# Side-chain replacements in a nanobody against a PAAR domain protein

The target was a PAAR domain-containing protein from Cupriavidus.

Target sequence: MKSPIRLGDALEYGGQVTSASPTMKFMSRPLARKGDSALCARHGSTTIAEGNGAFPDQDGRPVAMHHHRCACGCRLISSLQNVHIA

Starting nanobody, numbered sequentially along the chain: QVQLVESGGSLVQPGGSLRLSCAASGATSSIATMGWFRQAPGKEREFVAAIITIGDRTNYADSAKGRFTLSRDNTKNTVYLQMNSLKPDDTAVYYCAASHFIILPYDEKYFDYWGQGTQVTVSS

The predicted pose of the binder on its target:
């Protein structure tokens, strides 16, 4: 399973995820979803455009995973790549 | 948020049996793993047993294998820990825990949702 994206995780050219699920977390940090906000160092304010449809939060928004893209086209980089998630 | 409530902790004699329950409520639809940890006085919290909600696959710590059985009631979001052949070394506070992910090894840091604990005391 690819690693999930959490609040504060990076974009591939710099920046970070700035909003996340109010109800779901992993290792104390909220999980980011399709539709959450991010700040891209190249493109400014953007939103997460992709998510894992098999893994929604309580609002039905899919949780975003490593290498999912923002609307600006840049990929998200998970900080959990060193954790073995099955 | 996910809320976990344990029940069933008690004083029992060595060789006795006890069944613990953990009821989950709130945002439970995305829980992938539920399980039990325990903490004896002066010791670190340790893994006891876990169940993966898809397929009901169970895993046990070596100290629990053959004596404890973990099961789940899918209709009530409840897991049960049946503890048989209890020993004084099983005396601990037992905590229910849950995670959105399946992570090996089962380490407490991978579980974000915890109950308040239920005391199990095994003494003659």
């Amino acid at each position: 399973m690819k690693s999930p994206i959490r609040l504060g995780d990076a974009l591939e050219y710099g920046g970070q995820v700035t909003s996340a699920s109010p109800t779901m977390k992993f290792m104390s940090r909220p999980l980011a979803r399709k539709g959450d906000s991010a700040l891209c160092a190249r493109h400014g304010s953007t939103t997460i455009a992709e998510g894992n449809g098999a893994f929604p939060d309580q609002d039905g928004r899919p949780v975003a995973m490593h290498h999912h893209r923002c609307a600006c086209g840049c990929r998200l980089i998970s900080s959990l790549q060193n954790v073995h998630i099955a | 948020q996910v809320q976990l409530v344990e029940s069933g902790g008690s004083l029992v004699q060595p060789g006795g049996s006890l069944r613990l329950s953990c009821a989950a409520s709130g945002a439970t639809s995305s829980i992938a793993t539920m399980g039990w940890f325990r903490q004896a006085p002066g010791k670190e919290r340790e893994f006891v047993a876990a169940i993966i909600t898809i397929g009901d696959r169970t895993n046990y710590a070596d100290s629990a294998k053959g004596r404890f059985t973990l099961s789940r009631d899918n209709t009530k979001n409840t897991v049960y820990l049946q503890m048989n052949s209890l020993k004084p070394d099983d005396t601990a506070v037992y905590y229910c825990a849950a995670s959105h992910f399946i992570i090996l090894p089962y380490d407490e840091k991978y579980f974000d949702y915890w109950g308040q604990g239920t005391q199990v005391t095994v003494s003659s």

All structures and binding outcomes described here were computed, and none was measured experimentally.

## 1. Binder position 99

Introduced into the starting binder, S to T at position 99 improved the predicted affinity. Both side chains only grazed the target's F26, but further along CDR3, binder L104 gained contact and a backbone-to-backbone hydrogen bond with target H84. Threonine's branched side chain may have steadied the loop. This variant became the running best.

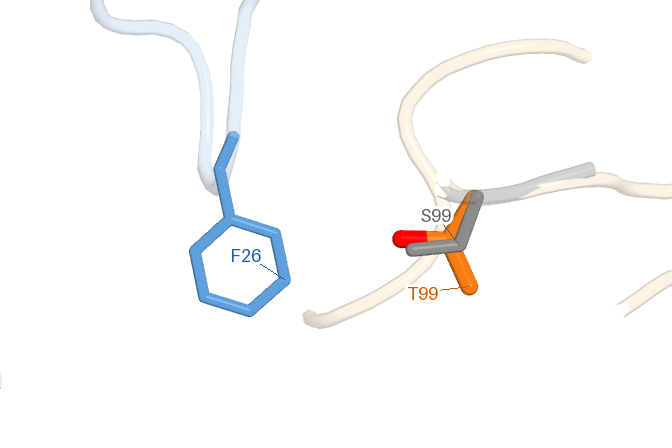
S to T at position 99 beside target F26, with the old side chain gray, the new one orange and target residues blue. These views use one predicted model apiece and draw its polar contacts as dashes; only those that persist from model to model count as bonds in the text.

## 2. Binder position 110

For Y to P at position 110, the prediction was a steep decline from the running best. The tyrosine had rested against the target's nonpolar F26, M27 and V83, whereas proline yielded no reliable model of the complex. Losing the broad aromatic surface was a likely cause, and proline may also have distorted the backbone.

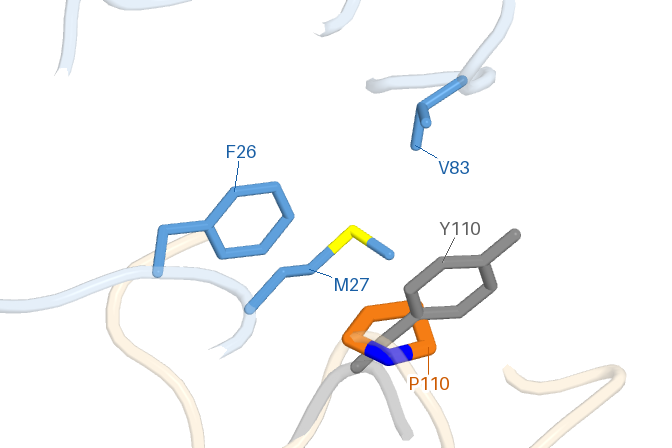
Y to P at position 110, with target F26, M27 and V83.

## 3. Binder position 101

Swapped into the running best, F to H at position 101 severely impaired modelled binding. The phenylalanine had lain against a hydrophobic patch formed by target M1, P4, F26, L31, F55 and I85. With histidine, the binder could not be placed with confidence. Although it retained a ring, its polar nitrogens probably suited these surroundings poorly.

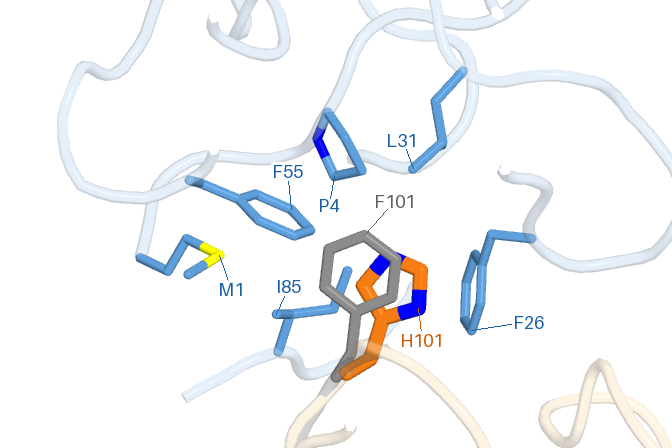
F to H at position 101, laid onto the earlier pose, with target M1, P4, F26, L31, F55 and I85.

## 4. Binder position 103

The variant with I to L at position 103 showed reduced predicted binding. Leucine met target F26 and I85 just as isoleucine had, but the neighboring binder residue L104 lost its contact and backbone hydrogen bond with target H84. Moving the side-chain branch away from the backbone may have shifted this stretch of CDR3.

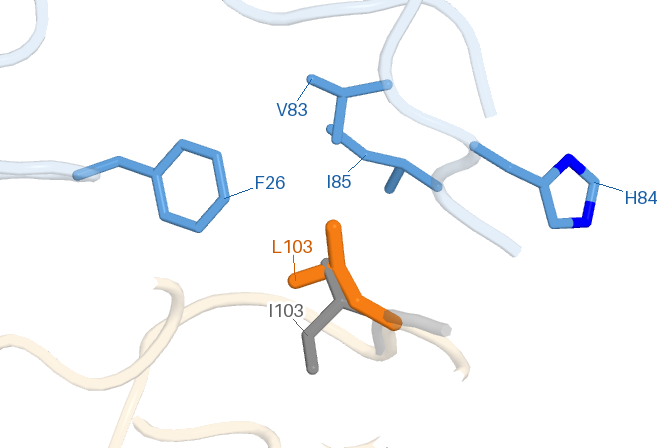
I to L at position 103, with target F26, V83, H84 and I85.

## 5. Binder position 101

Replacing F with D at position 101 greatly compromised the computed affinity. No dependable binding arrangement emerged. Aspartate would have brought a short, charged group to the target's hydrophobic patch around F26, F55 and I85, where little could presumably repay the cost of stripping away its water.

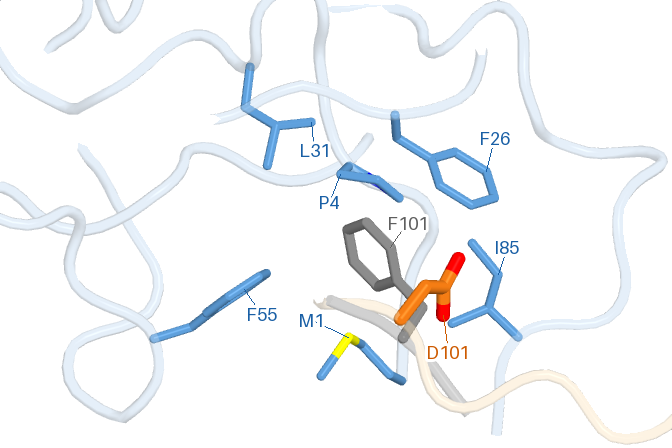
F to D at position 101, overlaid on the earlier pose, with target M1, P4, F26, L31, F55 and I85.

## 6. Binder position 101

With F to N at position 101, predicted affinity fell far below that of the running best. The binder's placement was again uncertain. Since asparagine is neutral, charge alone could not account for the results here, and the target's patch seemed to disfavor polar side chains more generally.

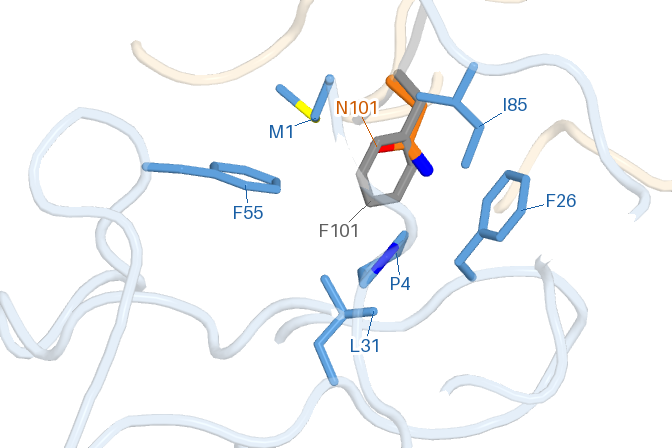
F to N at position 101, set on the earlier pose, with target M1, P4, F26, L31, F55 and I85.

## 7. Binder position 101

Made in the running best, F to M at position 101 boosted modelled binding. Methionine kept the contacts with target P4, F26, F55 and I85 but gave up M1 and L31. Meanwhile, S30 in the binder's CDR1 gained contact with target F55 and a hydrogen bond to the backbone of target P56.

A flexible, nonpolar chain may have satisfied the patch while letting CDR1 settle more favorably. The replacement was carried forward with T99 as the new running best.

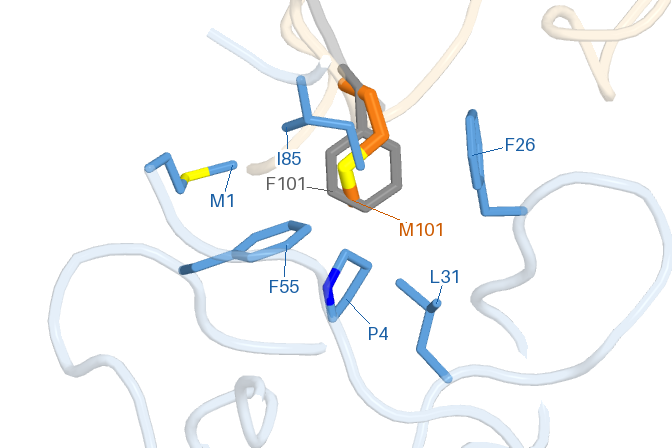
F to M at position 101, with target M1, P4, F26, L31, F55 and I85.

## 8. Binder position 104

The variant with L to N at position 104 showed much weaker predicted binding. Leucine had lain against target H84 and shared a backbone hydrogen bond with it, whereas asparagine merely brushed that residue. Binder I103 also lost target I85, although binder S30 picked up target M24. Leucine's nonpolar bulk probably helped hold the two backbones together.

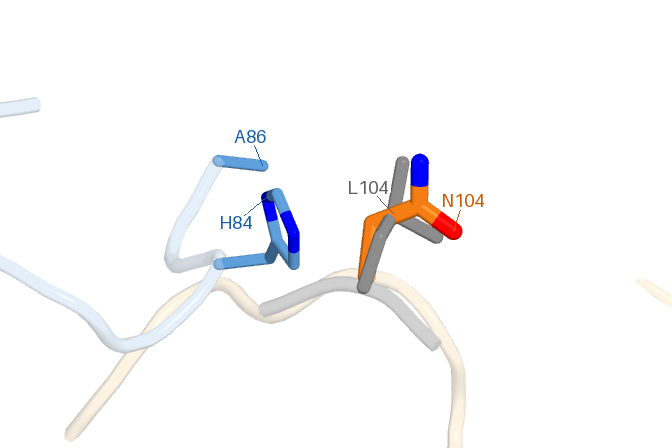
L to N at position 104, with target H84 and A86.

## 9. Binder position 109

Introducing K to N at position 109 sharply lowered the computed affinity. Lysine's contact with target M27 dwindled to a glancing one, and binder I103 parted from target I85. The long hydrocarbon portion of lysine plausibly offered the methionine a surface that the shorter asparagine could not.

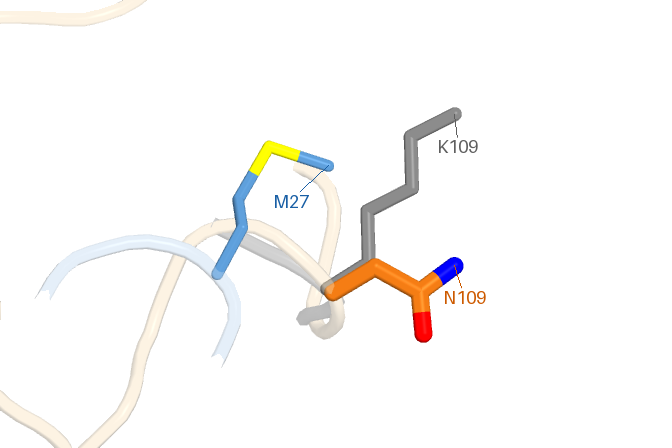
K to N at position 109, with target M27.

## 10. Binder position 102

For I to L at position 102, a large decline from the running best was predicted. Isoleucine had contacted target A86 and made a backbone-to-backbone hydrogen bond with it, but leucine gave no trustworthy complex. These side chains are isomers, which pointed to shape: isoleucine branches at the beta carbon, favoring the extended backbone that such pairing often uses.

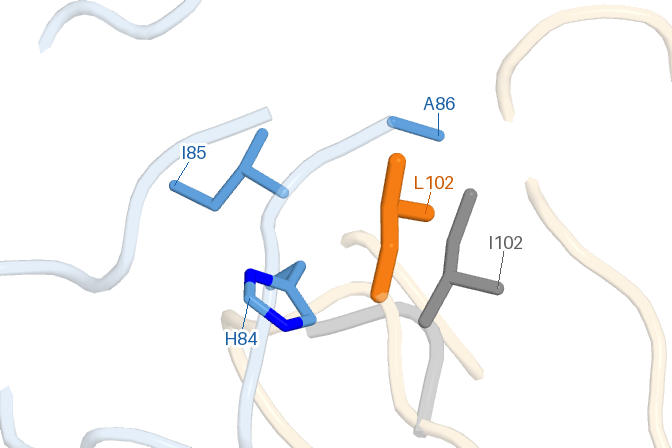
I to L at position 102, with target H84, I85 and A86.

## 11. Binder position 112

Swapped into the running best, D to A at position 112 badly impaired predicted binding. Aspartate had nestled against target K25, F26 and M27 and hydrogen-bonded to the backbone of target M27 and S28. Alanine's methyl group cannot accept hydrogen bonds, which may explain why the binder no longer found a well-defined position.

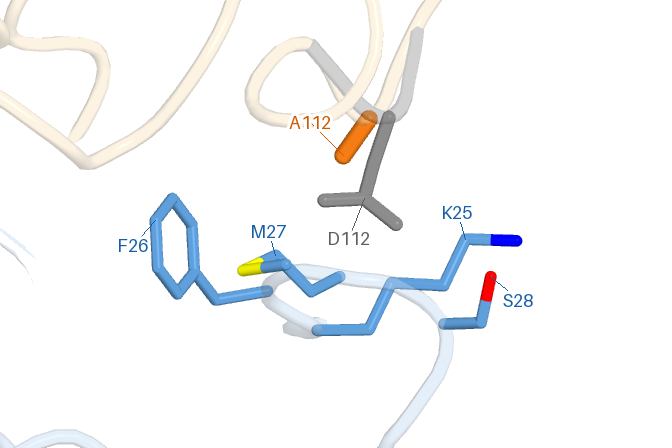
D to A at position 112, laid onto the earlier pose, with target K25, F26, M27 and S28.

## 12. Binder position 102

The variant with I to V at position 102 showed essentially unchanged modelled binding. Valine preserved both the contact and the backbone hydrogen bond with target A86. It shares isoleucine's beta branch, so branching appeared to matter more than the extra carbon. The running best retained I102.

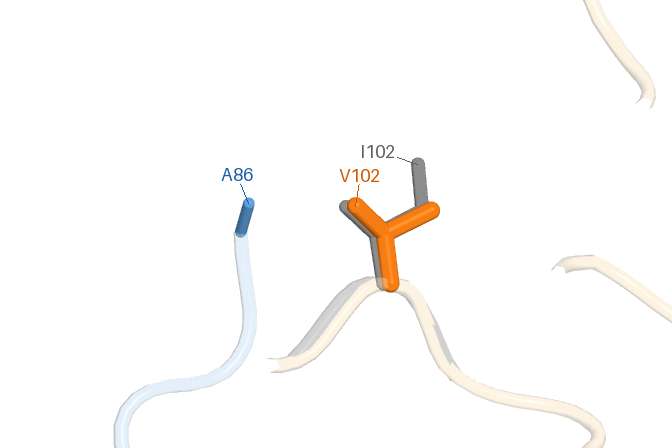
I to V at position 102, with target A86.

## 13. Binder position 112

Replacing D with N at position 112 severely compromised the expected affinity. Despite the similar shape, no convincing complex was obtained. Asparagine removed the charge and exchanged an accepting oxygen for a donating amide group, probably a poor match for the backbone NH groups of target M27 and S28.

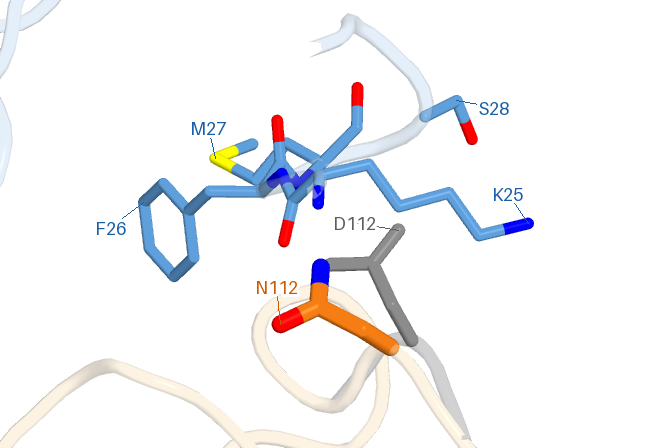
D to N at position 112, overlaid on the earlier pose, with target K25, F26, M27 and S28.

## 14. Binder position 109

With K to R at position 109, the prediction was a decline from the running best. Arginine only skimmed target M27, although binder S30 gained contact with target M24. Retaining length and positive charge cost less than asparagine had, but the broad guanidinium group perhaps fitted less well than lysine's slender tip.

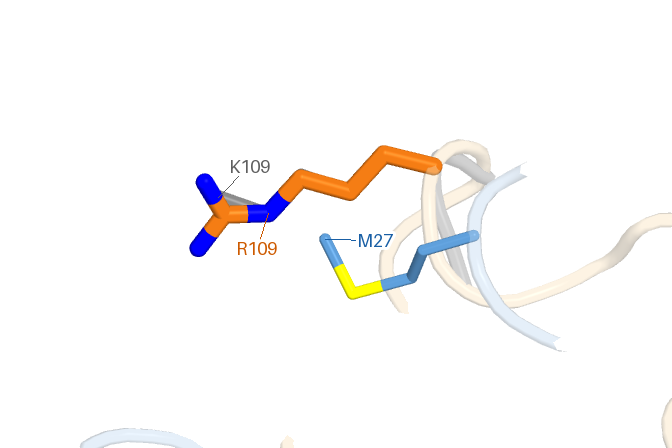
K to R at position 109, with target M27.

## 15. Binder position 113

Made in the running best, Y to M at position 113 greatly weakened computed binding. Tyrosine had lain along target K25 and hydrogen-bonded to the backbone of target T23 and K25, while methionine held no persistent contact. Binder S30 also lost its hold on target F55 and P56, and binder D112 no longer nestled against target M27. The ring and hydroxyl had probably helped orient the wider interface.

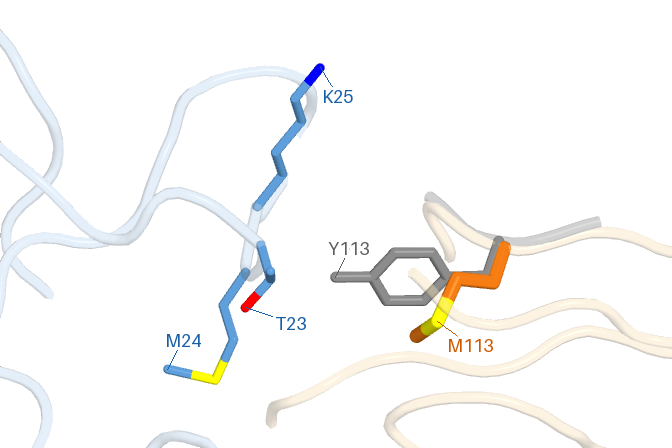
Y to M at position 113, with target T23, M24 and K25.

## 16. Binder position 103

The variant with I to T at position 103 showed far poorer predicted binding. Its placement on the target was unresolved. Threonine kept the beta branch but offered a smaller, polar side chain to target F26 and I85. Taken with the leucine result, this suggested that both shape and hydrophobicity mattered.

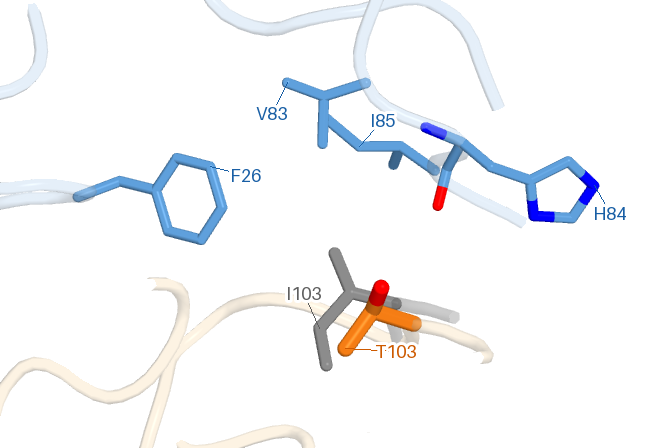
I to T at position 103, set on the earlier pose, with target F26, V83, H84 and I85.

## 17. Binder position 110

Introduced into the binder, Y to R at position 110 drastically reduced the modelled affinity. As with proline, no credible complex formed. Arginine is large, but its flexible, charged side chain was presumably a poor substitute for an aromatic ring against target F26, M27 and V83.

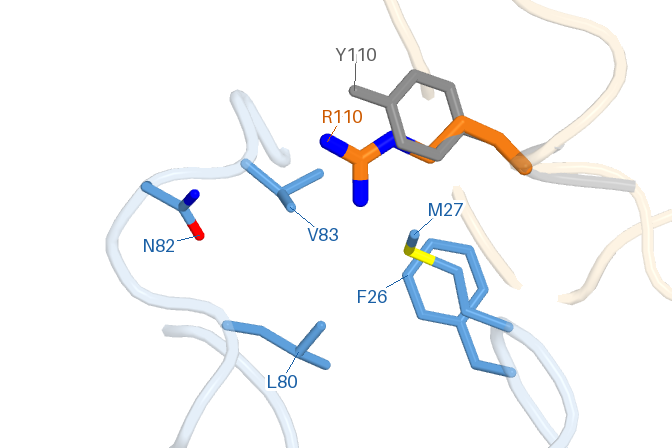
Y to R at position 110, with target F26, M27, L80, N82 and V83.

## 18. Binder position 99

For T to Y at position 99, the prediction fell far short of the running best. Threonine had made only marginal contact with target F26, yet tyrosine left the binding arrangement uncertain. That faint contact did not explain the loss, though a bulky ring may have crowded the base of CDR3.

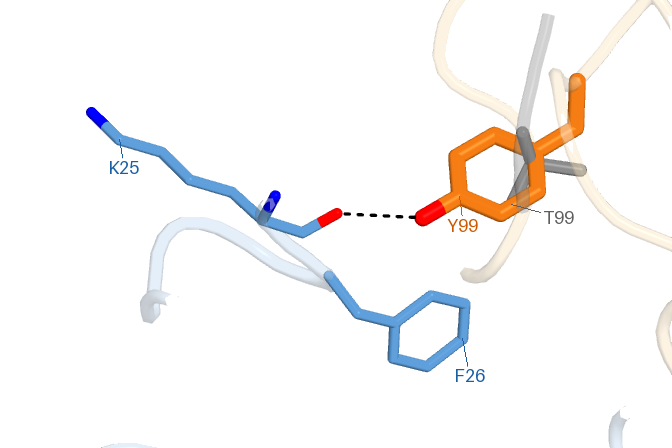
T to Y at position 99, with target K25 and F26.

## What the predictions favor

The best design overall was variant 7, combining S to T at position 99 with F to M at position 101. Its complex was modelled with confidence, and its predicted binding was far better than that of the starting nanobody.

Final sequence: QVQLVESGGSLVQPGGSLRLSCAASGATSSIATMGWFRQAPGKEREFVAAIITIGDRTNYADSAKGRFTLSRDNTKNTVYLQMNSLKPDDTAVYYCAATHMIILPYDEKYFDYWGQGTQVTVSS

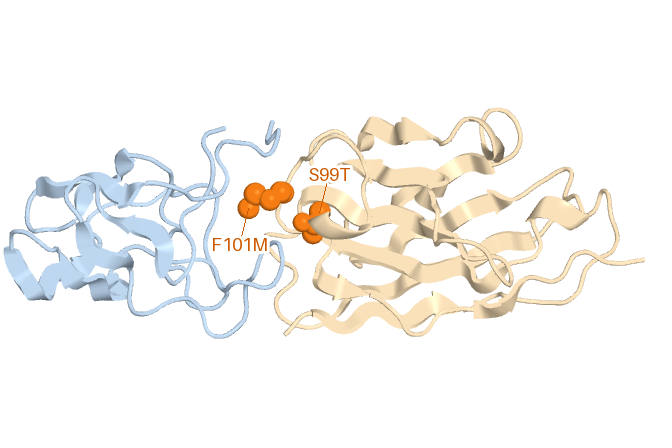
The whole final complex, with the target pale blue, the binder pale orange and the side chains that differ from the start as orange spheres.

The predictions favor a CDR3 that covers the hydrophobic surface around target F26. Binder position 101 needs a nonpolar side chain, with methionine preferred to phenylalanine. Isoleucine suits binder position 103, tyrosine suits 110, and lysine at 109 lies best against target M27.

They also favor hydrogen bonds to the target's backbone. On the binder, isoleucine or valine at 102 pairs with target A86, and leucine at 104 with target H84. Aspartate at 112 engages target M27 and S28, tyrosine at 113 engages target T23 and K25, and CDR1's S30 adds a bond to target P56. A compact threonine at 99 appears to support the loop.

The binder replacements to avoid are polar residues at 101, 103 and 104, bulk at 99, leucine at 102 or 103, asparagine or arginine at 109, and loss of the carboxylate at 112 or of the tyrosines at 110 and 113.